# Editing a minibinder against C. elegans EPAC-1

A glutamate with leucines for neighbors sits on the surface of Rap guanine nucleotide exchange factor 1 (epac-1) from Caenorhabditis elegans, placing a negative charge beside a greasy patch. That site is the target of a helical, 105-residue minibinder.

Target sequence: CGYSVMAGKAEKILEYVLETRIDALGDDISELDVFVEDFILTHDAFMPDNTVCNFLKSYYFRTPYRATRDSITDSCTEEVRCKRRVVQFVYVWCSLLRVNFFLNPVTNSFVEELFCHVIDDRKRLGGMEDILTRIGSIR

Starting binder: DPEMKELFKLLRKARQYLSEGQHDRALDVLEKALSIDPDDPYVWYFMGWVYRKMGDLEKAAEHFERAVELAPDDELYLKFLARVYEELGRKEEAEKLYERARELE

Every structure and outcome here is computed, and none comes from measurement. A script chooses the edits, and each trial applies them to the best design so far and is compared with it.

## Trial 1: p.Lys5Trp

Q: What does tryptophan do at position 5, in the binder's first helix?

A: The design ranks about the same, and the edit is dropped. Neither lysine nor tryptophan keeps steady contact with the target.

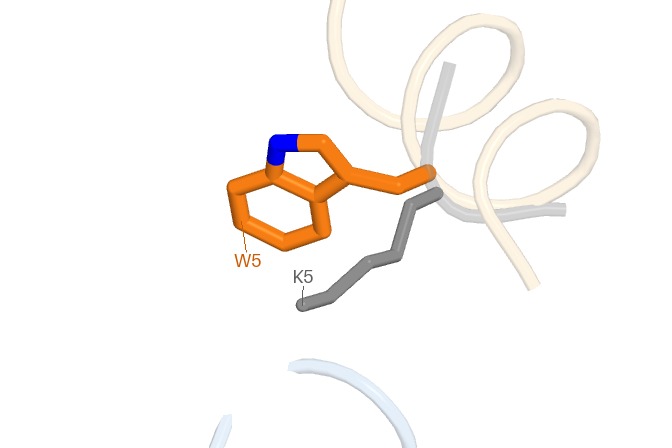
Close-up of p.Lys5Trp, with the old side chain gray and the new one orange; target residues, blue in other close-ups, are too distant to draw. These views use one predicted model apiece and draw its polar contacts as dashes; the text follows the consensus of the predictions, so the two can differ.

## Trial 2: p.Met4Trp, p.Lys5Arg and p.Leu7Ala

Q: How do these first-helix edits fare together?

A: The predicted effect is strongly negative, so none is kept. Binder Met4 rests against target Val99, whereas Trp4 meets target Leu103. Positions 5 and 7 have no lasting target contact before or after, and no single edit can be blamed.

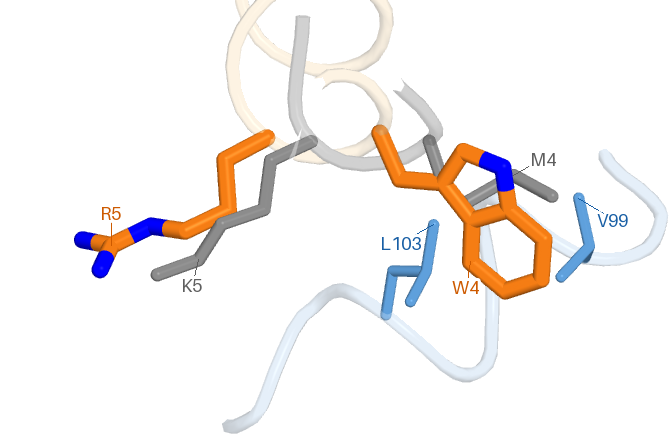
The edits p.Met4Trp and p.Lys5Arg, with target Val99 and Leu103.

## Trial 3: p.Met4Arg

Q: What if position 4 carries a positive charge?

A: The design ranks slightly better, and Arg4 is carried forward. It gives up methionine's packing against target Val99 without finding a steady partner, so the contacts don't explain the gain.

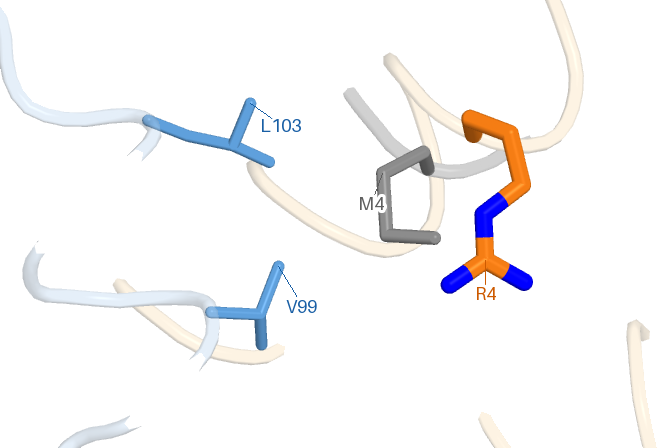
The edit p.Met4Arg, with target Val99 and Leu103.

## Trial 4: p.Arg4Phe, p.Lys5Leu and p.Leu7Ala

Q: What about nonpolar side chains at all three positions?

A: The effect is computed to be probably unfavorable, and the edits are dropped. Binder Phe4 reaches target Leu103, while positions 5 and 7 stay unengaged. Elsewhere, binder Arg15 loses its hydrogen bond to target His43, and binder Tyr42 shifts its hydrogen bond from the target's Leu97 backbone to that of Leu96.

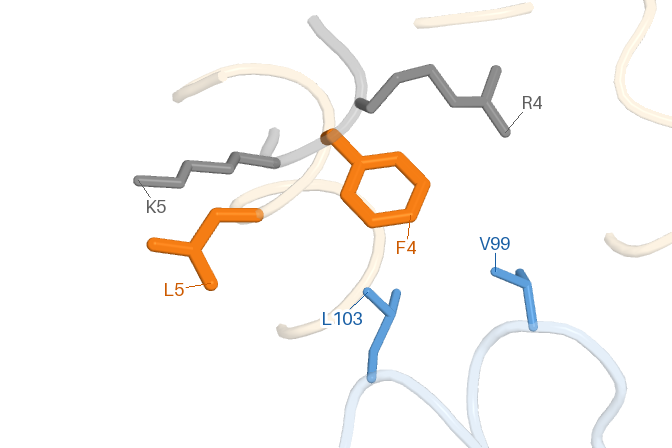
The edits p.Arg4Phe and p.Lys5Leu, with target Val99 and Leu103.

## Trial 5: p.Trp49Glu and p.Lys79Thr

Q: What happens with glutamate in helix 3 and threonine in helix 5?

A: By the model, the design is far less likely to bind, and it is discarded. Binder Trp49 had covered target Glu37, Leu41 and Leu96, while binder Lys79 hydrogen-bonded to target Ser30 and lay against Leu32. Afterward, the binder cannot be placed reliably. Swapping a broad ring for an acid beside Glu37 plausibly costs packing and adds repulsion, but shortening residue 79 may matter too.

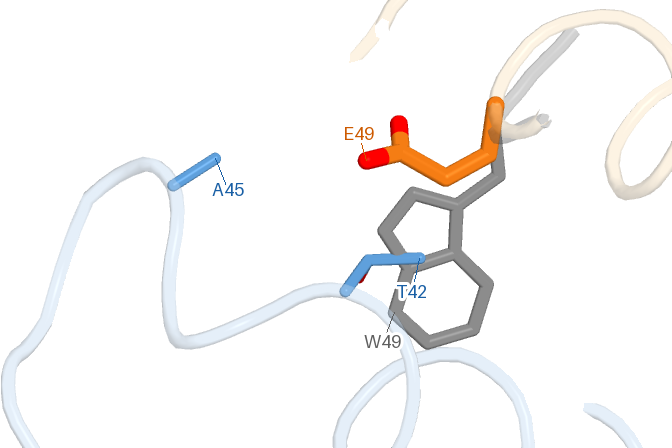
The edit p.Trp49Glu, with the old binder laid onto the new pose and target Thr42 and Ala45 drawn.

## Trial 6: p.Lys5Trp and p.Leu7Ala

Q: How does this pair behave with Arg4 in place?

A: The predicted effect is positive, and both edits join the best design so far. Binder Trp5 now grazes target Leu103, while position 7 remains out of contact. Their neighbors gain packing: binder Arg4 against target Leu103, and binder Phe8 against target Asn104. The helix may settle differently, though neither edit is tested alone in this background.

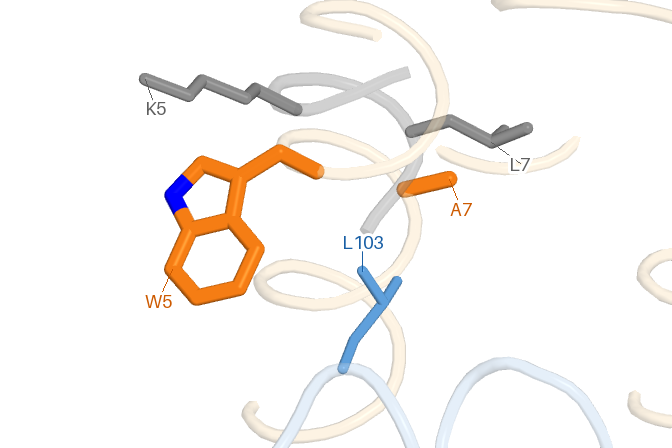
The edits p.Lys5Trp and p.Leu7Ala, with target Leu103.

## Trial 7: p.Leu11Trp and p.His23Tyr

Q: What do larger side chains in helices 1 and 2 bring?

A: The ranking is essentially unchanged, and neither stays. Binder Leu11 only brushes target Asn100, whereas Trp11 packs against both it and Leu97. Position 23 stays off the interface. Added contact does not always improve a prediction.

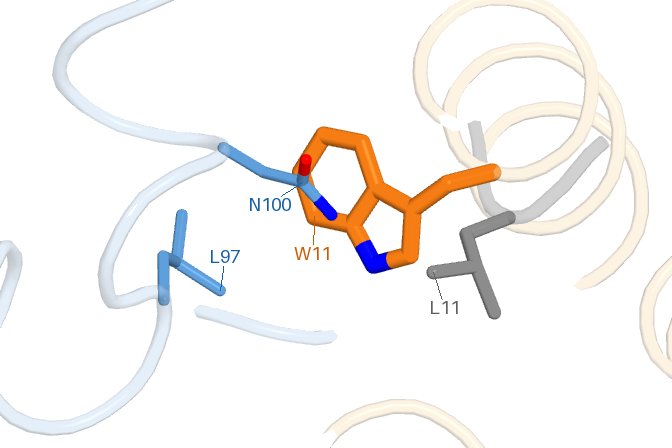
The edit p.Leu11Trp, with target Leu97 and Asn100.

## Trial 8: p.Arg4Leu

Q: How does leucine compare with arginine at position 4?

A: The design is predicted to bind more weakly, so Arg4 stays. Arginine spans target Val99 and Leu103, while leucine reaches only Leu103. Binder Tyr42 and Tyr45 also lose hydrogen bonds to the target backbone. Considering methionine, tryptophan and phenylalanine too, this position may prefer a flexible side chain whose charged tip can stay in water.

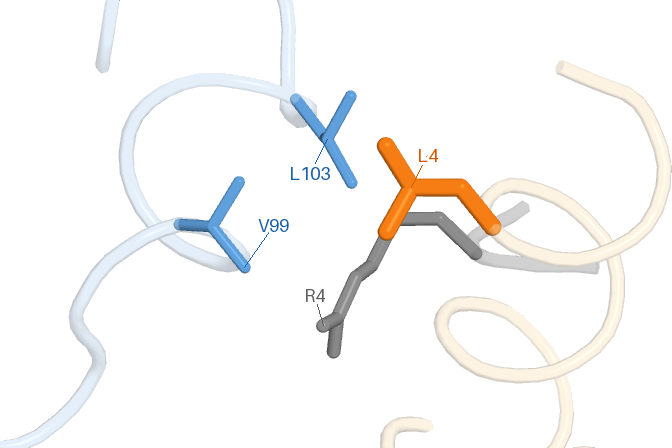
The edit p.Arg4Leu, with target Val99 and Leu103.

## Trial 9: p.Arg4Leu and p.Trp49Tyr

Q: And if that leucine comes with tyrosine at position 49?

A: The pair ranks far worse and is dropped. Leu4 again misses target Val99. Binder Tyr49 hydrogen-bonds to target Asp38 and keeps Leu41, but loses tryptophan's packing against Glu37, Leu96 and Leu97. The drop exceeds that for p.Arg4Leu alone, suggesting that the larger ring's coverage outweighs the new bond.

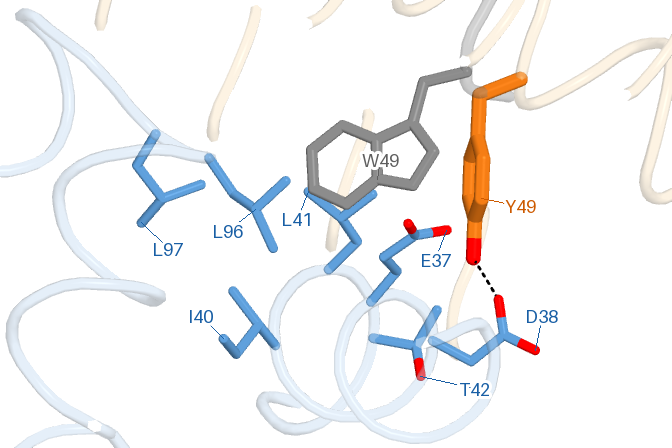
The edit p.Trp49Tyr among target residues including Glu37, Asp38, Leu41, Leu96 and Leu97.

## Trial 10: p.Arg83Asn

Q: What does a short, neutral side chain do here in helix 5?

A: The edit is computed to be highly unfavorable and is not kept. Binder Arg83 lies along target Leu32 and forms a salt bridge with target Glu37. With asparagine, no dependable binding arrangement emerges, probably because it has neither the reach nor the charge.

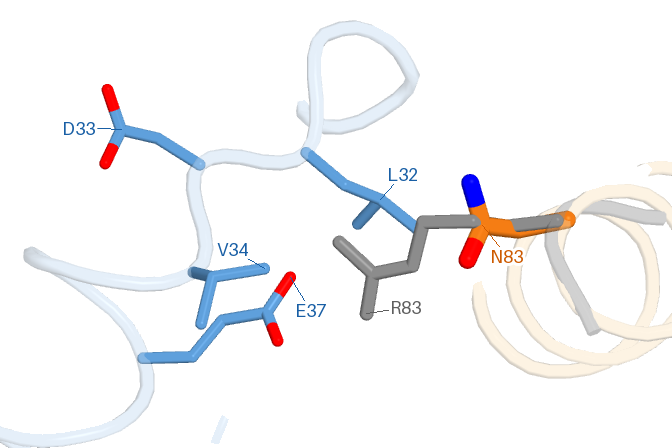
The edit p.Arg83Asn, with target Leu32, Asp33, Val34 and Glu37.

## Trial 11: p.Val43Ile and p.Lys53Arg

Q: Do two conservative edits in helix 3 shift the prediction?

A: The predicted effect is roughly neutral, and both are set aside. Position 43 has no steady target partner either way. Binder Arg53 forms a salt bridge with target Asp38, replacing lysine's packing against Asp38 and Leu41, while binder Arg4 and Phe8 lose some packing.

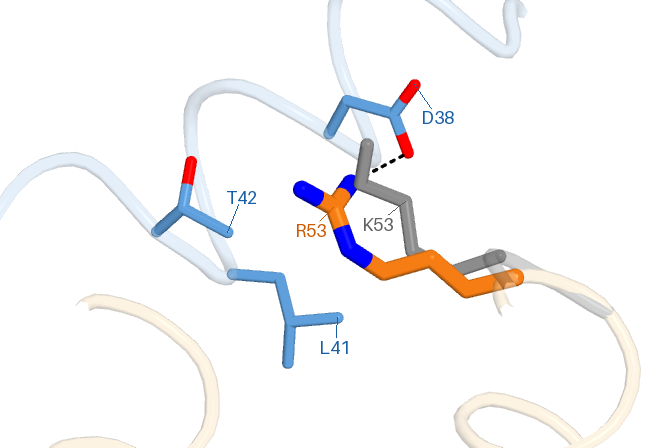
The edit p.Lys53Arg, with target Asp38, Leu41 and Thr42.

## Trial 12: p.Ser19Gly and p.Tyr45Trp

Q: What comes of shrinking a residue in helix 1 and enlarging one in helix 3?

A: The design is predicted to bind more tightly, and both edits are carried forward. Binder Trp45 trades tyrosine's hydrogen bond to the target's Leu96 backbone for packing against Leu41 and Leu96. Binder Gly19 only skims target Thr42, where serine had packed, and Ala45. Nearby, binder Arg15 gains a salt bridge with target Asp44 and packing against Leu97. Better leucine coverage, extra room for helix 1, or both could be responsible.

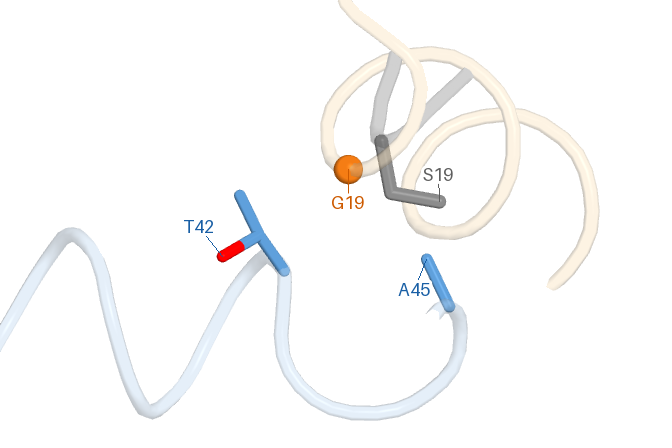
The edit p.Ser19Gly, with target Thr42 and Ala45.

## Trial 13: p.Arg15Tyr and p.Lys53Asn

Q: What if two positive residues become neutral?

A: The design ranks worse, so the edits are dropped. Binder Tyr15 still lies against target Leu41 and Leu97, but loses arginine's salt bridge with Asp44 and its hydrogen bonds to His43 and the Ile40 and Leu41 backbone. Binder Asn53 hardly reaches target Asp38, lysine's salt-bridge partner. Lost charge pairing at either position is a likely cause.

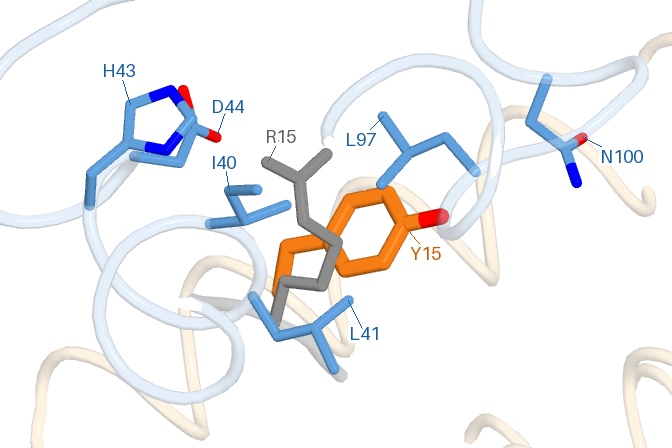
The edit p.Arg15Tyr, with target Ile40, Leu41, His43, Asp44, Leu97 and Asn100.

## Trial 14: p.Phe8Ser, p.Gln16Tyr and p.Phe80Tyr

Q: What do hydroxyl groups in helices 1 and 5 contribute?

A: By the model, binding is about as likely as before, and none is kept. Binder Ser8 replaces packing against target Asn100, Leu103 and Asn104 with a hydrogen bond to Asn100. Binder Tyr16 extends glutamine's contact with target Ala45 to Asp44. Binder Tyr80 retains phenylalanine's packing and adds a hydrogen bond to target Glu37, but binder Arg15 loses its salt bridge. Gains and losses may cancel.

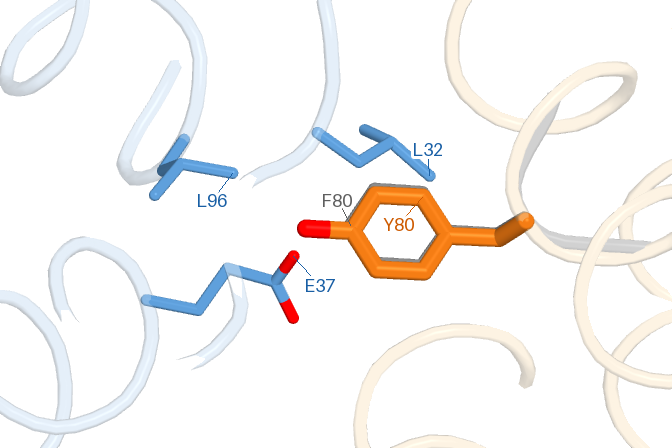
The edit p.Phe80Tyr, with target Leu32, Glu37 and Leu96.

## The final design

The overall best comes from trial 12 and carries p.Met4Arg, p.Lys5Trp, p.Leu7Ala, p.Ser19Gly and p.Tyr45Trp. It ranks far better than the start, with a confidently predicted interface.

Final binder: DPERWEAFKLLRKARQYLGEGQHDRALDVLEKALSIDPDDPYVWWFMGWVYRKMGDLEKAAEHFERAVELAPDDELYLKFLARVYEELGRKEEAEKLYERARELE

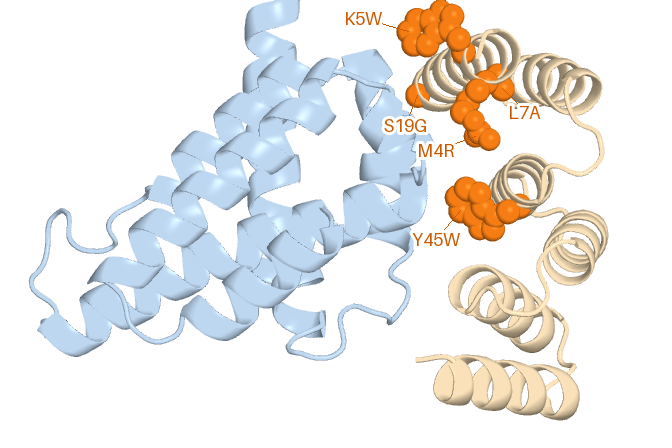
The whole final complex, with the target pale blue, the binder pale orange and side chains that differ from the start as orange spheres.

## What this target wants

The predictions favor broad aromatic side chains over the target's leucines. Binder Trp45, Phe46 and Trp49 meet target Leu41, while binder Tyr42, Trp45 and Phe80 cover target Leu96.

They also favor long, positive side chains facing the target's acids: binder Arg83 at Glu37, Lys53 at Asp38, and Arg12 and Arg15 at Asp44. Arg83 has the clearest support, from a single edit. Binder Lys79 adds hydrogen bonding to target Ser30, and position 4 does best with arginine among the residues tried.

The predictions argue against shortening Arg83, putting a smaller ring or an acid at position 49, neutralizing positions 15 and 53 together, or making position 4 hydrophobic.